# Side-chain substitutions in a minibinder against a PPM-type phosphatase domain

A protein surface made largely of strands and loops poses a mixed chemical problem. Its nonpolar side chains need cover, while any backbone groups, hydroxyls and charges buried along with them need new partners in place of water. Here a 63-residue minibinder meets such a surface on a PPM-type phosphatase domain-containing protein from Desulfobulbales. All structures and binding outcomes are predictions, with no experimental measurements behind them.

Target sequence: MGAFVVKTPSSNSGELDWGVATRAFPGEEKSGDKHFVARTSTGWLLAVADGLGHGPEAAAASRALVEVLEQHTGEAPVELIRLCHEALKNTRGSAAAVVTIDRERCLLSWAGVGNVEGVIRHAPPASLPTQYITMRGGIVGYRLPGLLSSFLPLQDGDTLALATDGIGGDFVRAVDLPYPPDRLARHILDHYAKPTDDALVLVARWRFPSQGVSPP

Starting binder: SKIIRLYGGVEISLEDLAEIIKKDFKDEFKDLTDEEREELKENFSENLGLSEEQIEELMEALR

Each trial modifies the parent sequence, meaning the best design up to that point.

## The binder's helices and loops

I21N, in the binder's first helix, yields a looser predicted binder. Ile21 rests against target Phe151, and with asparagine there the complex cannot be modelled reliably. A polar amide is probably a poor neighbour for that aromatic ring.

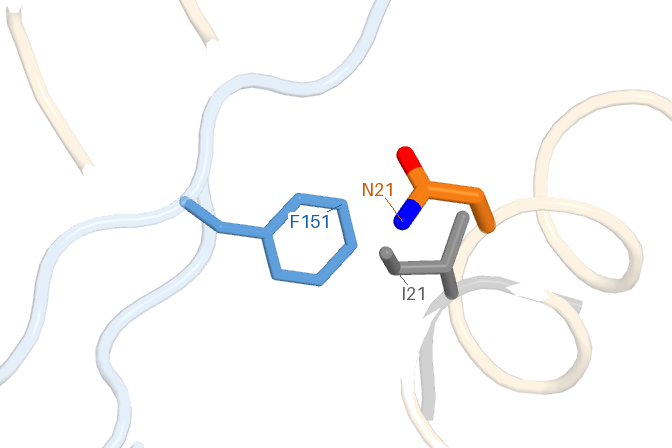
I21N beside target Phe151, with the old side chain in gray, the new one in orange and the target in blue. Each close-up shows one of several predicted models, with close polar atoms joined by dashes; some don't hold up in repeat predictions, and the text doesn't count them.

For Y7F with N43Y, the prediction is far worse binding. In the parent sequence, loop residue Tyr7 touches target Leu128, while Asn43 in the second helix meets target Ser150 and hydrogen-bonds to the Phe151 backbone. The variant has no dependable bound structure, and the loss cannot be assigned to either substitution.

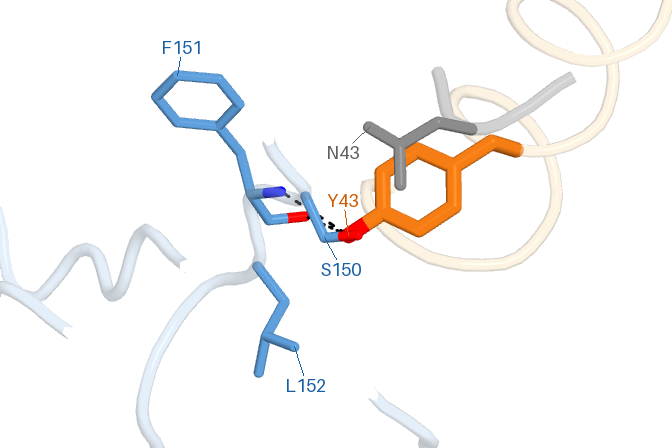
N43Y with target Ser150, Phe151 and Leu152.

With D16P in the first helix, the binder is expected to track the parent sequence closely. Proline still touches target Arg105 but gives up the salt bridge made by Asp16, which suggests that this charge pair contributes little on balance.

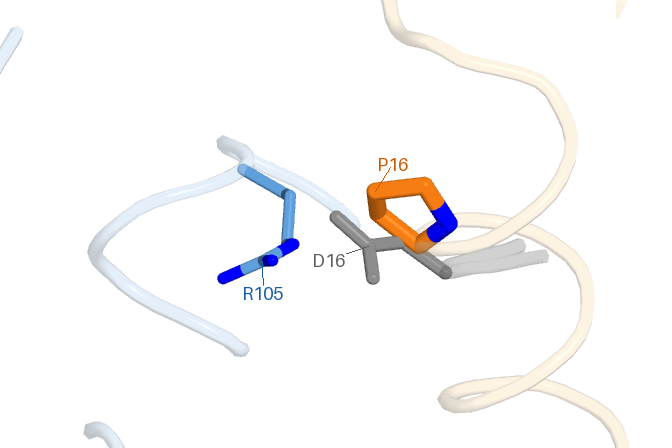
D16P beside target Arg105.

Under L32M, the modelled interface becomes neither stronger nor weaker. Both side chains only graze target Leu148 from a binder loop, consistent with a peripheral position. The starting binder remains the parent sequence.

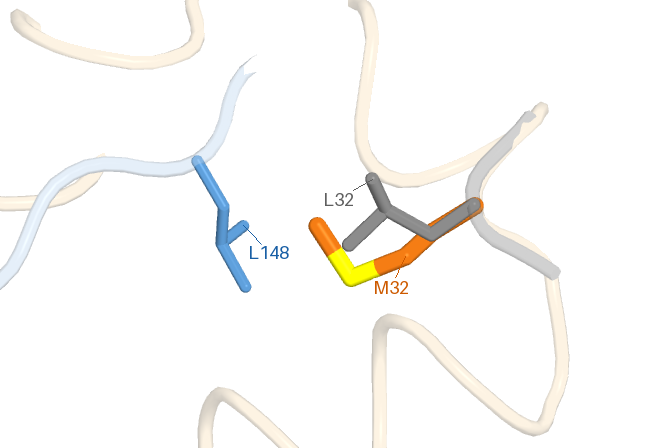
L32M near target Leu148.

## The surface around target Phe151

F44L, in the second helix, is predicted to bind more tightly and is carried forward. Phe44 hardly reaches target Phe151, and Leu44 makes no lasting target contact. However, binder Ile20 and Leu40 now meet Phe151, and binder Asn47 gains a hydrogen bond to target Gln131. The smaller side chain may let its neighbours settle against the target.

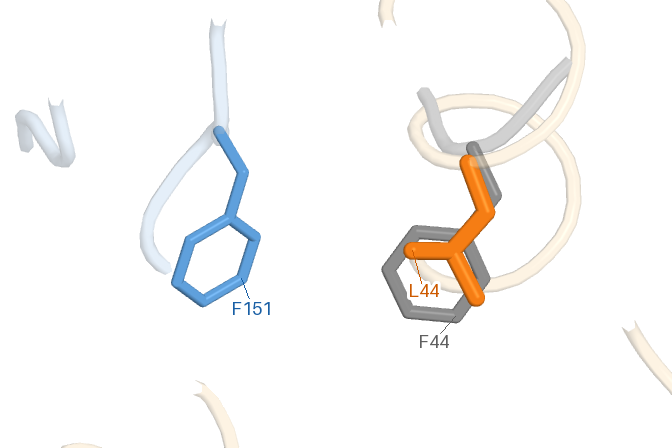
F44L near target Phe151.

The computed grip of the I20F variant tightens greatly, making it the new parent sequence. From the first helix, Phe20 touches the same target residues as isoleucine: Asp102, Arg105, Leu107 and Phe151. Binder Asn47 also gains a hydrogen bond to the Phe151 backbone. The broad ring plausibly fills the space among these side chains more completely.

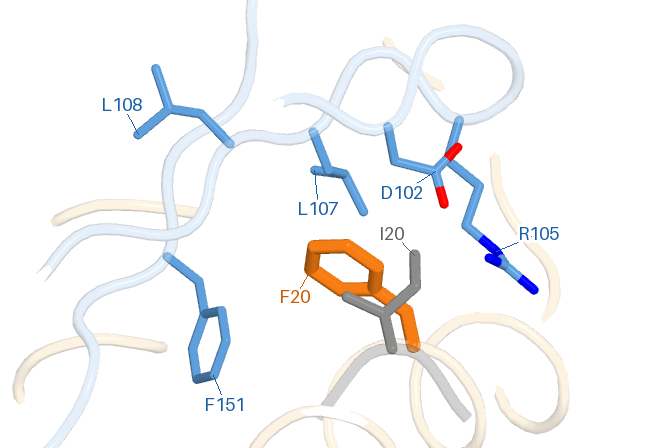
I20F among target Asp102, Arg105, Leu107, Leu108 and Phe151.

F20L and I21A, applied together, yield a far looser predicted binder. Leu20 keeps target Asp102 and Arg105 but loses Leu107 and Phe151. Ala21 still touches Phe151, whereas binder Asp24 and Leu40 no longer do. Shrinking two adjacent side chains probably leaves the nonpolar patch poorly covered, though their separate effects are unknown.

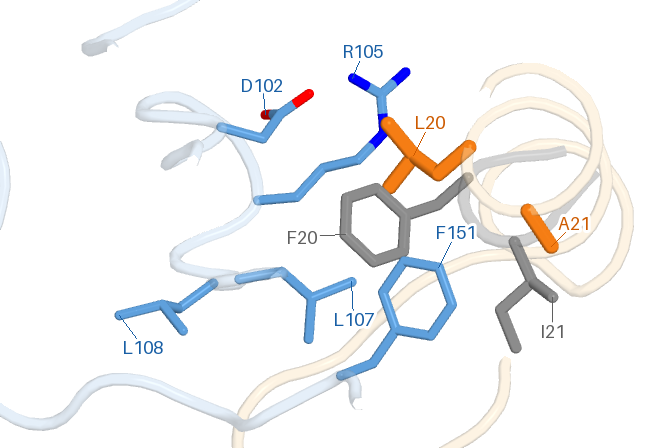
F20L and I21A with target Asp102, Arg105, Leu107, Leu108 and Phe151.

## The target's strand edge and the binder's strand region

For Y7N with N43Q, the prediction is better binding, and both enter the parent sequence. Asn7 retains the contact with target Leu128. Gln43 keeps the contact with target Ser150 and the hydrogen bond to the Phe151 backbone, and adds another to the Ser149 backbone. The longer amide may span this strand edge better, but the trial isolates neither substitution.

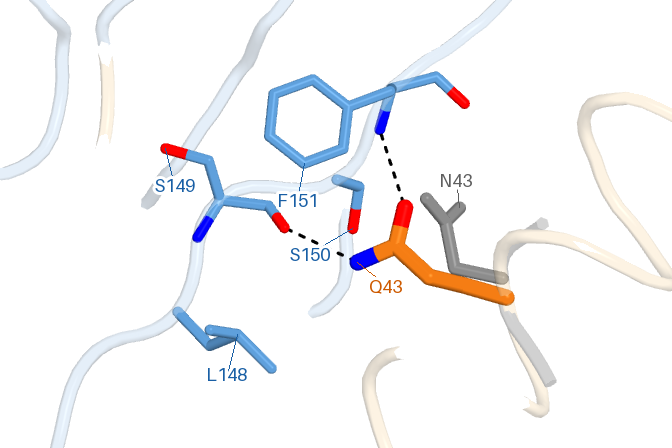
N43Q along target Leu148, Ser149, Ser150 and Phe151.

With N47Q, the binder is expected to fall far short of the parent sequence. Gln47 preserves asparagine's contacts with target Leu152 and the Phe151 backbone, and also reaches Ser150. Meanwhile, binder Gln43 loses Ser150 and its bond to Phe151, and binder Leu40 leaves Phe151. Two long amides one helical turn apart may compete for the same stretch of target, at a cost that new contacts elsewhere do not offset.

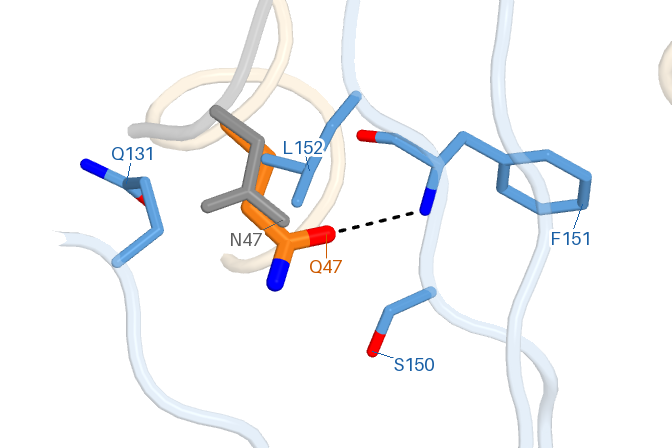
N47Q with target Gln131, Ser150, Phe151 and Leu152.

Under E11A, the interface has about the same computed strength. Neither glutamate nor alanine at this position in the binder's second strand engages the target consistently, so the charge appears dispensable.

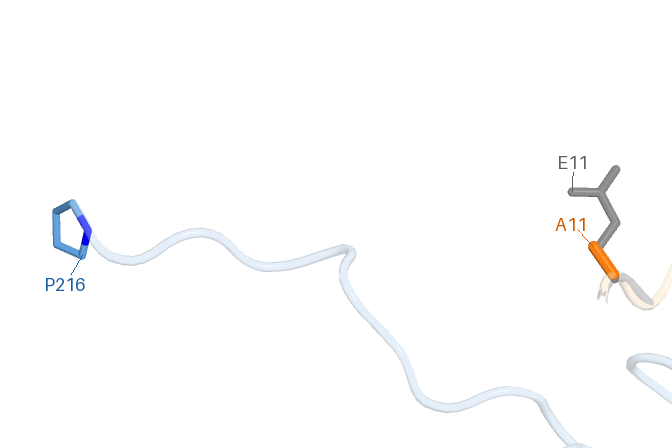
E11A with target Pro216.

## Polar contacts around target Ser109 and Ser149

D24K with E36M is predicted to bind more loosely than the parent sequence. Asp24, in the first helix, hydrogen-bonds to target Ser109 and Ser149. Lysine trades both bonds for one to target Thr100, and binder Glu19 loses its salt bridge to target Arg105. In the second helix, Met36 lies against target Gly146, Leu147 and Leu148, where glutamate only brushes Leu148. The polar losses may outweigh this added packing, although the two substitutions are not separated here.

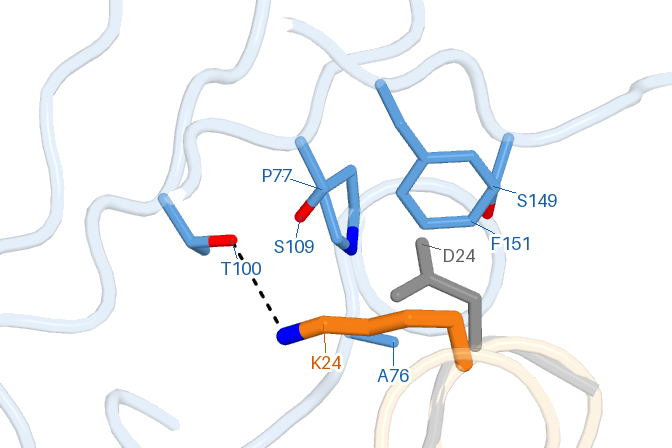
D24K with target Ala76, Thr100, Ser109, Ser149 and Phe151.

The modelled grip of the D24S variant loosens. Ser24 retains only the contact with target Phe151, giving up Ala76 and the hydrogen bonds to Ser109 and Ser149. This single substitution supports the inference that the position benefits from a carboxylate able to reach both hydroxyls.

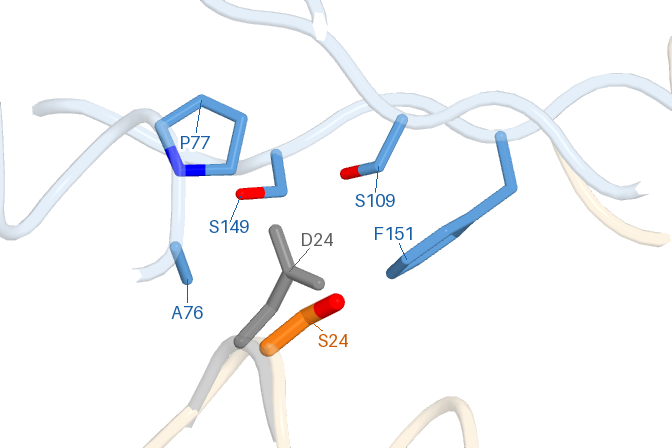
D24S with target Ala76, Ser109, Ser149 and Phe151.

Q43S yields a binder of lower predicted affinity. Ser43 merely skims target Ser150 and Phe151, and glutamine's bonds to the target backbone disappear. Serine is polar but apparently too short to bridge the gap from the second helix.

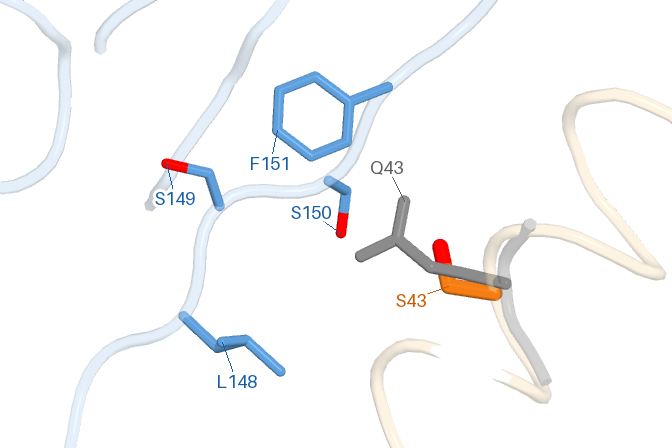
Q43S along target Leu148, Ser149, Ser150 and Phe151.

## Packing at target Leu107 and Phe151

For F20Y, the prediction is essentially no change. Tyr20 keeps most of the ring's contacts, loses target Leu108 and adds a hydrogen bond to the backbone of target Ser109. That bond may only repay the cost of taking the hydroxyl out of water. Phe20 stays in the parent sequence.

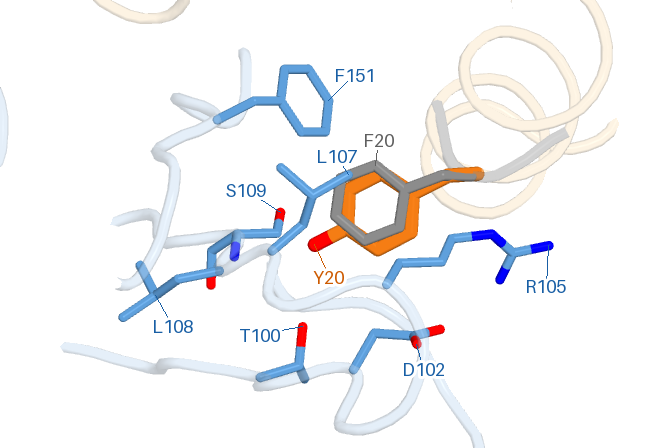
F20Y among target Asp102, Arg105, Leu107, Leu108, Ser109 and Phe151.

With L40F in the second helix, the binder is expected to underperform the parent sequence. Both side chains touch target Phe151. Elsewhere, the binder gains contacts with target Leu148 and Pro153, while its Glu19 loses the salt bridge to target Arg105. The larger ring may strain the fit, but the contacts do not clearly explain the result.

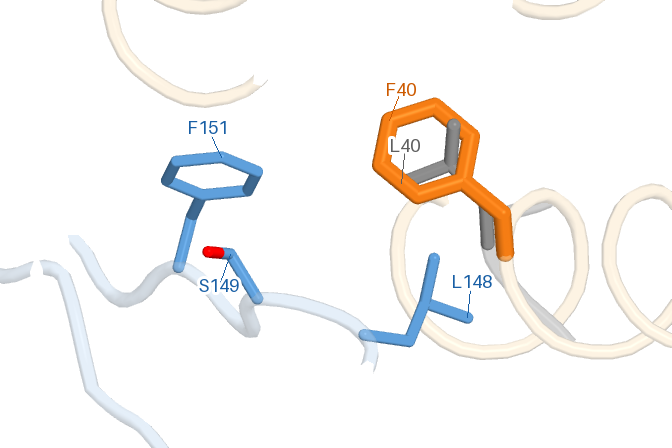
L40F with target Leu148, Ser149 and Phe151.

Under L48F, also in the second helix, the predicted interface is about as strong as before. Phe48 adds target Leu107 to leucine's contacts with Phe151, Leu152 and Pro153. Among other shifts, binder Ile12 and Phe20 lose touch with target Arg105, so gains and losses may cancel. Leu48 is retained.

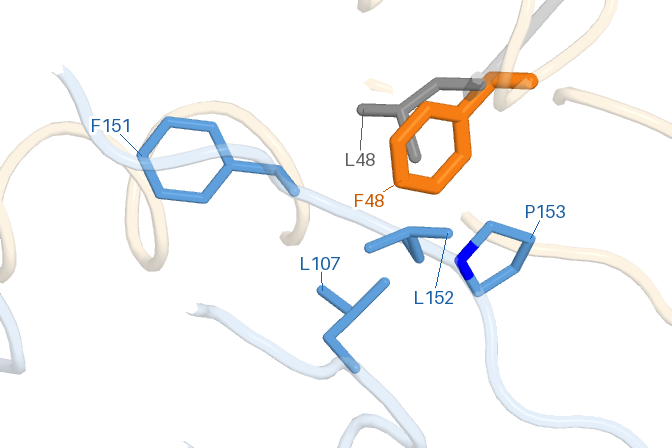
L48F with target Leu107, Phe151, Leu152 and Pro153.

## The binder's first strand and second helix

L6E, in the first strand, is predicted to bind less tightly than the parent sequence. Leu6 has only a glancing contact with target Leu107, and Glu6 has no persistent partner on the target. Binder Arg5 gains target Pro153, but binder Asn7 leaves target Leu128 and binder Asp16 loses its salt bridge to target Arg105. Leucine may therefore act indirectly, holding this part of the binder in place.

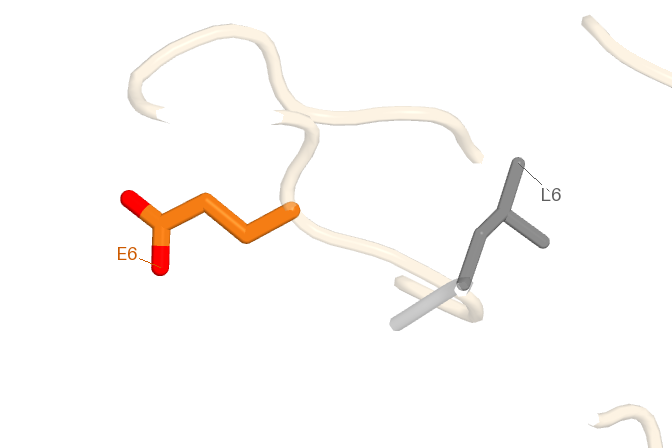
L6E, with the old binder superimposed on the new pose.

The computed grip of the E46K variant neither tightens nor loosens. Neither side chain makes sustained contact with the target from the second helix, which probably explains why the charge reversal is tolerated. The substitution is not kept.

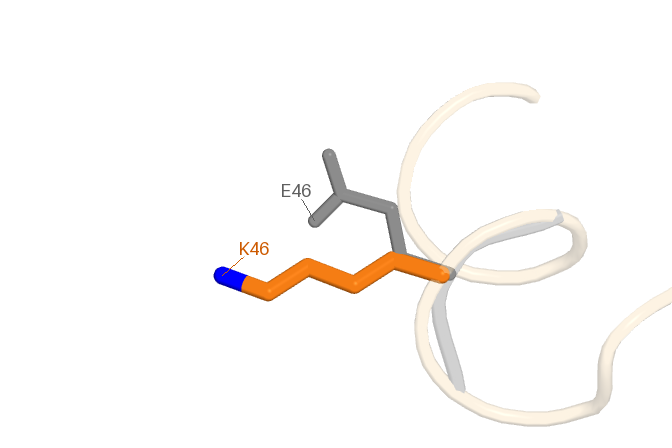
E46K, with no target residue close enough to be drawn.

## The interface as a whole

The best design carries Y7N, I20F, N43Q and F44L. It is predicted to bind far better than the starting binder, and its interface is modelled with confidence.

Final binder: SKIIRLNGGVEISLEDLAEFIKKDFKDEFKDLTDEEREELKEQLSENLGLSEEQIEELMEALR

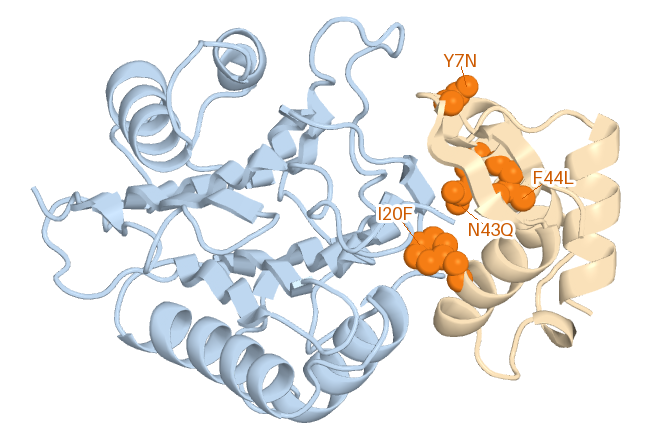
The final complex, with the target in pale blue, the binder in pale orange and side chains that differ from the start as orange spheres.

The predictions favor a binder that surrounds target Phe151 with nonpolar side chains of well-matched size. An aromatic ring at binder position 20, either phenylalanine or tyrosine, reaches from that residue to target Asp102, Arg105 and Leu107. Binder Ile21, Leu40 and a leucine or phenylalanine at position 48 complete the cover. Extra bulk does not help everywhere, since leucine is preferred to phenylalanine at positions 40 and 44.

They also favor polar groups of suitable reach: binder Asp24 for target Ser109 and Ser149, and binder Gln43 with the shorter Asn47 for the target's strand backbone. Binder positions 11, 16, 32 and 46 tolerate the substitutions tried. The changes to avoid, according to the models, are asparagine at binder position 21, shrinking positions 20 and 21 together, serine at 24 or 43, glutamine at 47 alongside Gln43, glutamate at 6, and the combination of Y7F with N43Y.